User: A proline in a loop, flanked by asparagine and alanine, meets both helices of a 63-residue minibinder. It belongs to the target, an Ig domain-containing protein from Streptococcaceae.

Target sequence: MITADDATVTEKAPISPIPVTVTDEDDDTIAIDPNDVTGLPDGLAYNPATEAIEGTPTVSDWGTTEESRDFPVEIKATDGAGNEATKTITITVQRDTDGDGDPDVTDPDDDGIKDEDDKNPKTDT

Starting binder: SRYMLEKMKKILEMEITLVKEEINKRMKAAPNDPKTNKEVSMLVKMLRMLFMMLKKVKKALAQ

Predicted complex (target, then binder):
Amino acid sequence: MITADDATVTEKAPISPIPVTVTDEDDDTIAIDPNDVTGLPDGLAYNPATEAIEGTPTVSDWGTTEESRDFPVEIKATDGAGNEATKTITITVQRDTDGDGDPDVTDPDDDGIKDEDDKNPKTDT
Amino acid sequence: SRYMLEKMKKILEMEITLVKEEINKRMKAAPNDPKTNKEVSMLVKMLRMLFMMLKKVKKALAQ
């Protein structure tokens, strides 16, 4: 069983690691060869020691109006019985033109953190 | 004996930890380098063998 979820990451910044684990029918861990995780954006790699995709992604050829790009990533695993399994996840890389660690589409309303009363944009205090 | 199986389990767990530390060291130093990729792939083969041996020891202990 391959456990991995789709992820959204920002180019030119180290990502939060994307966990990728494989267990057999007995829930025993199976080690993944980094070469069996294919389709990764440049700068990312699978680290079998941490069991996660890590690194700093880059995209060298953004289209004029392109703000993000989806990368279909295939994970191939072989269990202890010799059975092969595959799973495809989508890693979305958000464009970060100036390399400041924030994607170009970042909006204060999109940061996902709940409001704090002391951050009123009108500056009335 | 159960004593020997428990000792083997402990040794295998220690060896797994050491191999993982070596993998992580190489991945942190040069994660996208082809030389690193080749070296880590060889270490993964060792890690797979250790996991298989540990699985067999755990099954023997569960009997």

How do they fit together?

Reply: That proline is target P48, part of a nonpolar patch with A31, P34 and A49. Binder I23, on helix 1, and V40, V44 and L47, on helix 2, cover the patch, while basic side chains pair with acidic target residues around it. Every structure and effect on binding described here comes from computation, not experiment.

User: Should the binder replacement K20R go into the affinity-maturation round?

Reply: It is optional; predicted binding seems unaffected. On helix 1, K20 rests against target A49 and forms a salt bridge with target E51. Arginine keeps the charge and the bridge but gives up the packing. The starting sequence remains the working design.

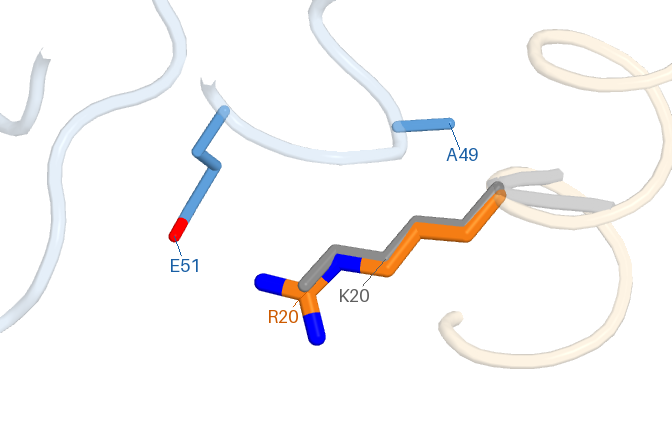
K20R beside target A49 and E51, with the old side chain gray, the new one orange and target residues blue. In every panel, a dashed line is a polar contact in that particular model; only those that persist from model to model count as bonds in the text.

User: I23M: keep or toss, binding-wise?

Reply: Either; modelled binding is about the same. Methionine covers target P48 and A49 as isoleucine does, suggesting that a flexible nonpolar chain also suits this spot. Binder F51 loses its contact with target A31, and the working design retains I23.

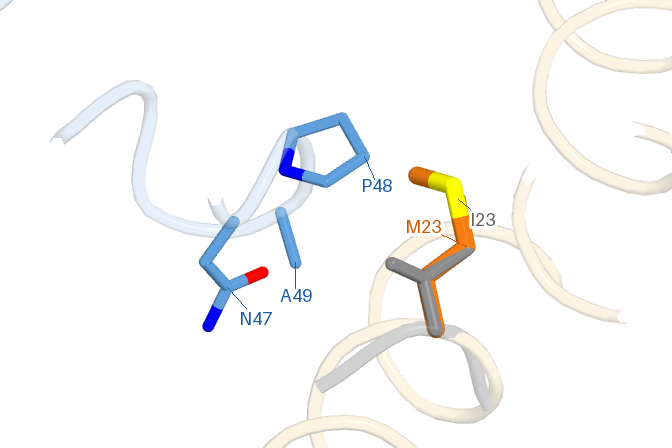
I23M with target N47, P48 and A49.

User: Does M27N/S41R/K55H strengthen the binder's hold on the target?

Reply: No, predicted binding gets much weaker. In the working design, M27 lies against target N47, S41 hydrogen-bonds to target D33, and K55 bridges to target D24 and D26. The variant has no reliable placement. Mostly neutral histidine probably suits that acidic loop poorly, but any of the replacements could contribute.

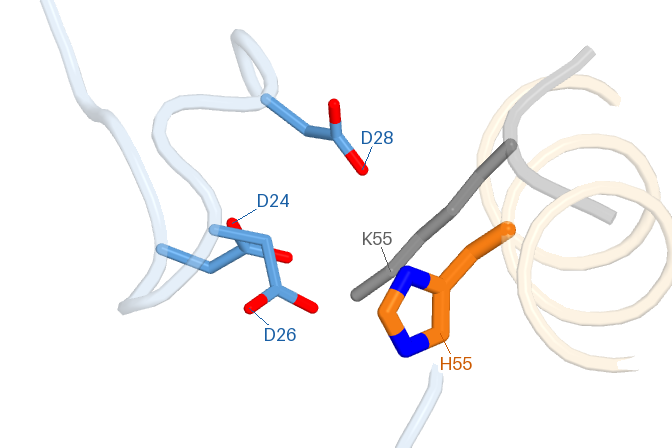
K55H with target D24, D26 and D28.

User: Should N24W/K55H go into affinity maturation?

Reply: No; it seems to undermine predicted binding. Binder N24, on helix 1, hydrogen-bonds to target N47 and touches target A49. Tryptophan may be too bulky there, and histidine again removes a dependable positive charge. This design's bound arrangement is uncertain, so both explanations are inferences.

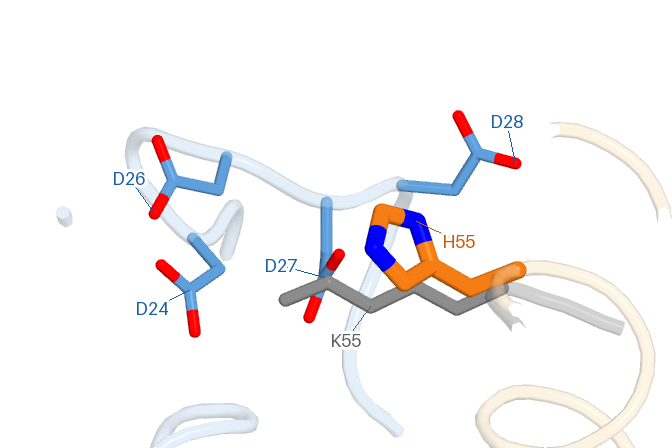
K55H near target D24, D26, D27 and D28.

User: S41K/M49I: keep or toss?

Reply: Either; computed binding hardly moves. On helix 2, K41 only grazes target D33, where serine makes a hydrogen bond, and binder V40 loses contact with target P48. Binder position 49 has no consistent target contact with either side chain. General attraction to the acidic surface might offset the losses. The working design is unchanged.

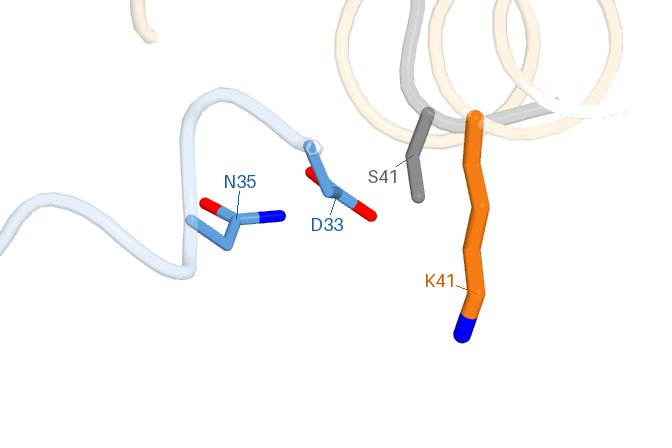
S41K with target D33 and N35.

User: Does K20W/K55N tighten the hold?

Reply: No, binding is expected to be far weaker. This removes the lysine paired with target E51 and the one paired with target D24 and D26. No trustworthy complex emerges, but neither new side chain is charged, so lost salt bridges are a plausible cause.

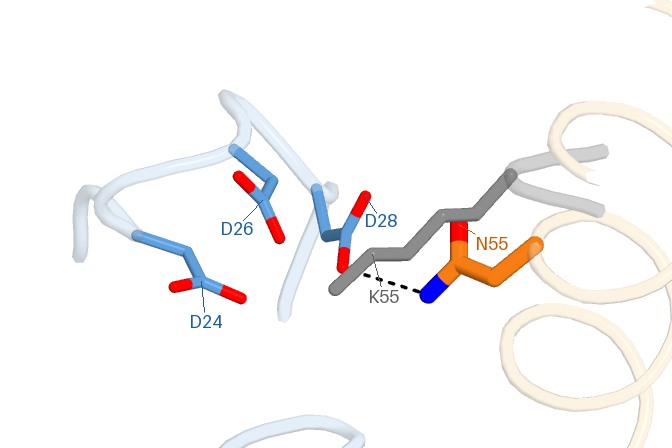
K55N with target D24, D26 and D28.

User: Does N24P/N32D belong in the maturation round?

Reply: No; it appears to weaken modelled binding, and the binder's position is unresolved. Proline cannot reproduce N24's hydrogen bond to target N47 and tends to disrupt helices. Binder N32, in the connecting loop, hydrogen-bonds to the backbone of target L44, which aspartate might not do. This pair cannot separate those effects.

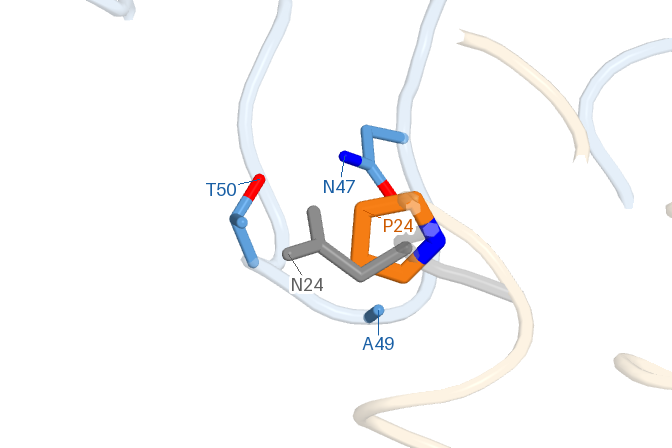
N24P, laid onto the earlier design's pose, with target N47, A49 and T50.

User: N37R: keep or toss, binding-wise?

Reply: Keep; predicted binding improves. Early in helix 2, N37 only brushes target N35. Arginine lies against target P34 and N35 and hydrogen-bonds to the latter. Its length probably lets it supply both packing and a hydrogen-bond donor where asparagine falls short. This becomes the working design.

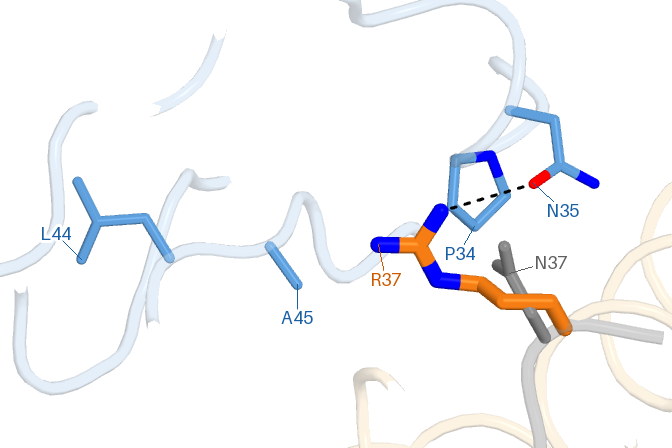
N37R with target P34, N35, L44 and A45.

User: Does I23W/V44H strengthen the interaction?

Reply: No, computed binding drops sharply. Binder I23 covers target P48 and A49, while V44 sits against target A31, D33 and P48. The new contacts cannot be assigned reliably, but a large indole and a polar imidazole likely fit poorly in this closely packed center.

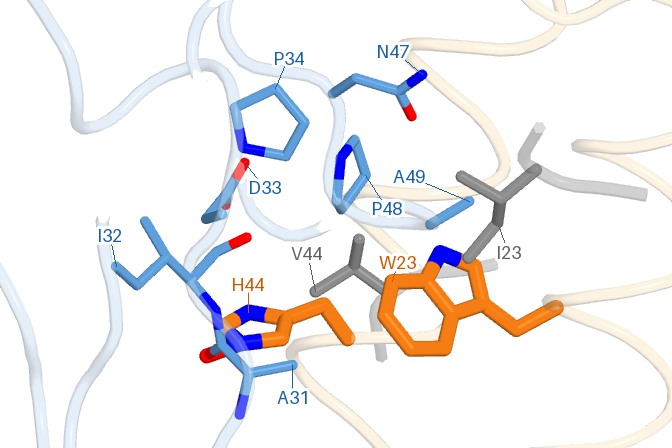
V44H and I23W with target A31, D33, P34, P48 and A49.

User: Should N24D/N32D go into affinity maturation?

Reply: Yes; it seems to boost predicted binding. Binder D24 keeps asparagine's hydrogen bond to target N47 and its contact with target A49, though it brings a like charge near target E54. Binder N32 by now only skims target G43, L44 and A45, and D32 makes no lasting contact. Binder V40 also slips off target P48. These contacts do not explain the gain. Both replacements join R37 in the working design.

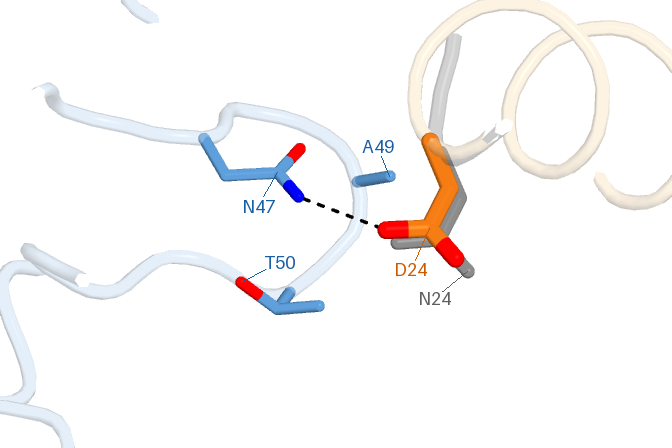
N24D with target N47, A49 and T50.

User: I23W/V44Y: keep or toss?

Reply: Toss; modelled binding worsens greatly, leaving no dependable bound structure. Aromatic rings again replace the compact side chains that meet target P48. With either histidine or tyrosine at binder position 44, crowding is a reasonable guess, although I23W is common to both designs and could account for both results.

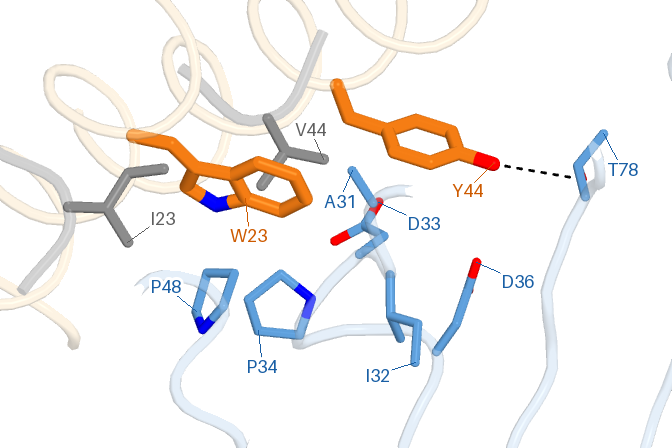
V44Y and I23W with target A31, D33, P34 and P48.

User: Does D24Y/R37A give the binder a firmer hold?

Reply: No, predicted binding is much weaker. Alanine is too short to reproduce R37's contacts with target P34 and N35, and tyrosine may not fit where binder D24 hydrogen-bonds to target N47. How this variant sits on the target is unclear.

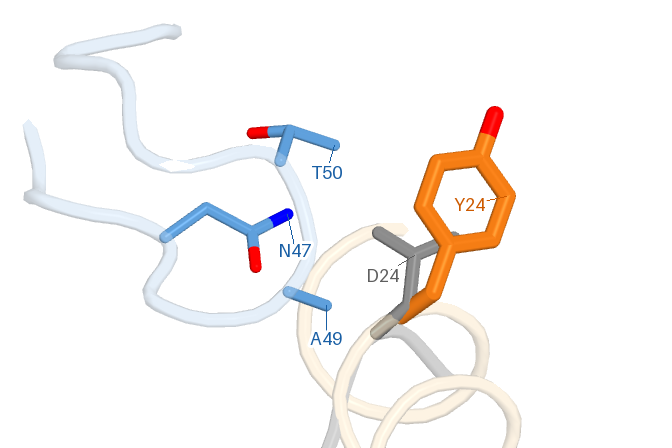
Binder D24Y with target N47, A49 and T50.

User: Should M27G/R37T enter the maturation round?

Reply: No; it seems to undermine computed binding severely, and no clear docking emerges. In the working design, M27 touches target P34 and N47, while R37 engages target P34 and N35. Shortening both probably uncovers that proline, and glycine may also loosen helix 1.

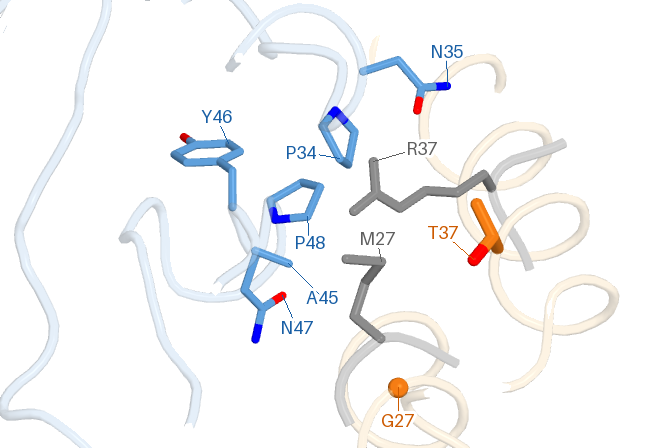
M27G and R37T with target P34, N35 and N47.

User: K20Y/D24Q/R37L: keep or toss?

Reply: Toss; predicted binding is far worse. Binder Y20 still touches target A49 but loses the bridge to target E51. Binder Q24 preserves the contacts with target N47 and A49, while L37 keeps target P34 and loses N35. Elsewhere, binder M27 leaves target P34, K28 loses its bridge to target E54, and S41 loses a hydrogen bond to target N35, although V40 regains target P48. Nonpolar contact apparently cannot make up for the missing polar interactions.

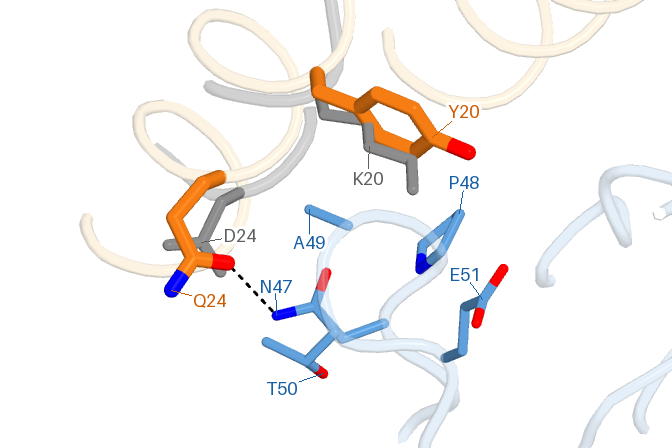
Binder D24Q and K20Y with target N47, A49 and E51.

User: Does I23L/S41A strengthen the hold?

Reply: No, modelled binding gets weaker. Leucine reaches target P48 but, unlike isoleucine or methionine, misses A49. Alanine gives up serine's hydrogen bonds to target D33 and N35, and binder R37 stops packing against target P34 and N35. Since S41K/M49I tolerates losing serine, leucine's shape may matter, though neither replacement is isolated.

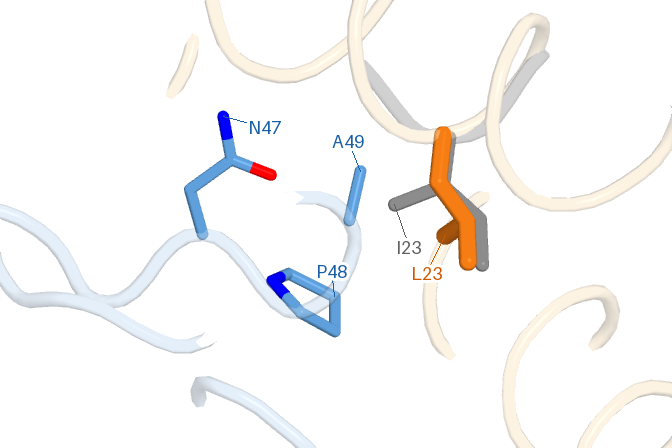
I23L with target N47, P48 and A49.

User: Should D24G/K55I go into affinity maturation?

Reply: No; it is expected to hurt binding badly. Binder K55 in the working design bridges to target D24, D26 and D28, an acidic cluster that isoleucine cannot neutralize. Glycine removes the binder side chain that meets target N47 and A49. Both losses are plausible causes, but the variant has no convincing placement.

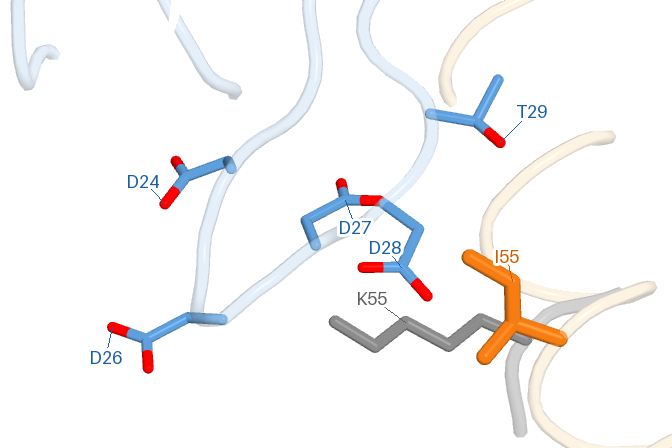
K55I with target D24, D26, D27, D28 and T29.

User: R2K/F51K/L54G: keep or toss?

Reply: Keep; predicted binding improves. On helix 2, F51 rests on target T29 and A31, whereas K51 hydrogen-bonds to target T29 and forms a salt bridge with target E51. Binder K20 loses its own bridge to that glutamate, S41 loses its bond to target N35, and V40 regains target P48. Binder positions 2 and 54 have no persistent target contact before or after. Lysine's match to this polar edge is the likeliest explanation, but the gain belongs to the set, and all three enter the working design.

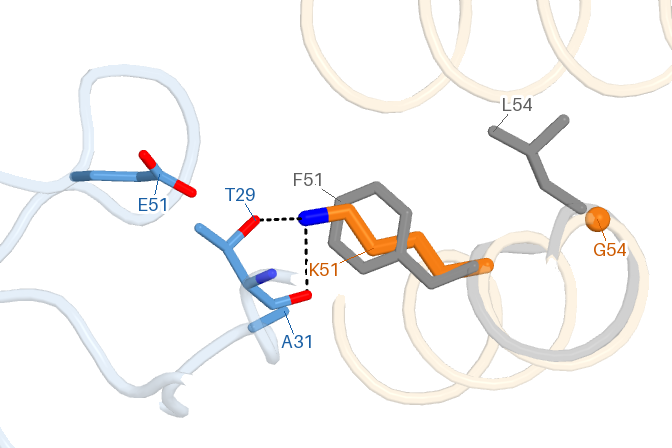
Binder F51K and L54G with target T29, A31 and E51.

User: Which design comes out best overall?

Reply: The one carrying R2K/N24D/N32D/N37R/F51K/L54G, which is predicted to bind far better than the start and has a confidently modelled interface.

Its sequence: SKYMLEKMKKILEMEITLVKEEIDKRMKAAPDDPKTRKEVSMLVKMLRMLKMMGKKVKKALAQ

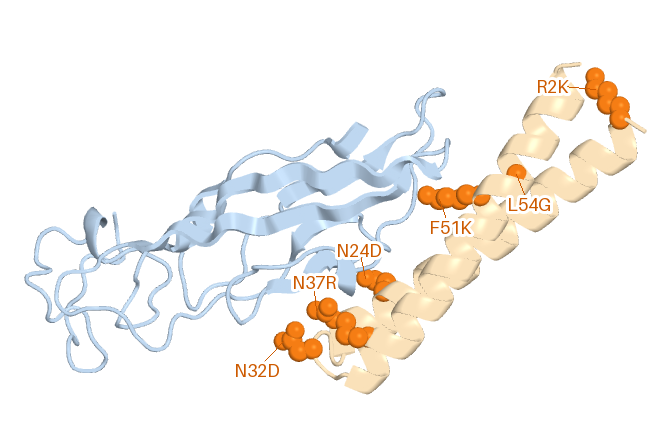
The whole final complex, with the target pale blue, the binder pale orange and side chains that differ from the start as orange spheres.

User: What does this target want from a binder?

Reply: The predictions favor a compact nonpolar center surrounded by polar and positive side chains. Binder I23, M27, V40, V44 and L47 cover target A31, P34, P48 and A49, with methionine also tolerated at binder position 23.

Around that center, they favor a small hydrogen-bonding residue at binder position 24 for target N47, and arginine at 37 for target P34 and N35, the only gain traced to a single replacement. Binder S41 hydrogen-bonds to target D33, and R48 to the backbone of target A31. Lysines meet the acidic edges: binder K28 pairs with target E54, K51 with target E51, and K55 with target D24, D26 and D28.

The predictions disfavor bulky rings at binder positions 23, 24 and 44, glycine or proline at 24, shortening M27 or R37, and removing K55's charge. Those cautions all come from combined replacements, so the share of each position remains uncertain.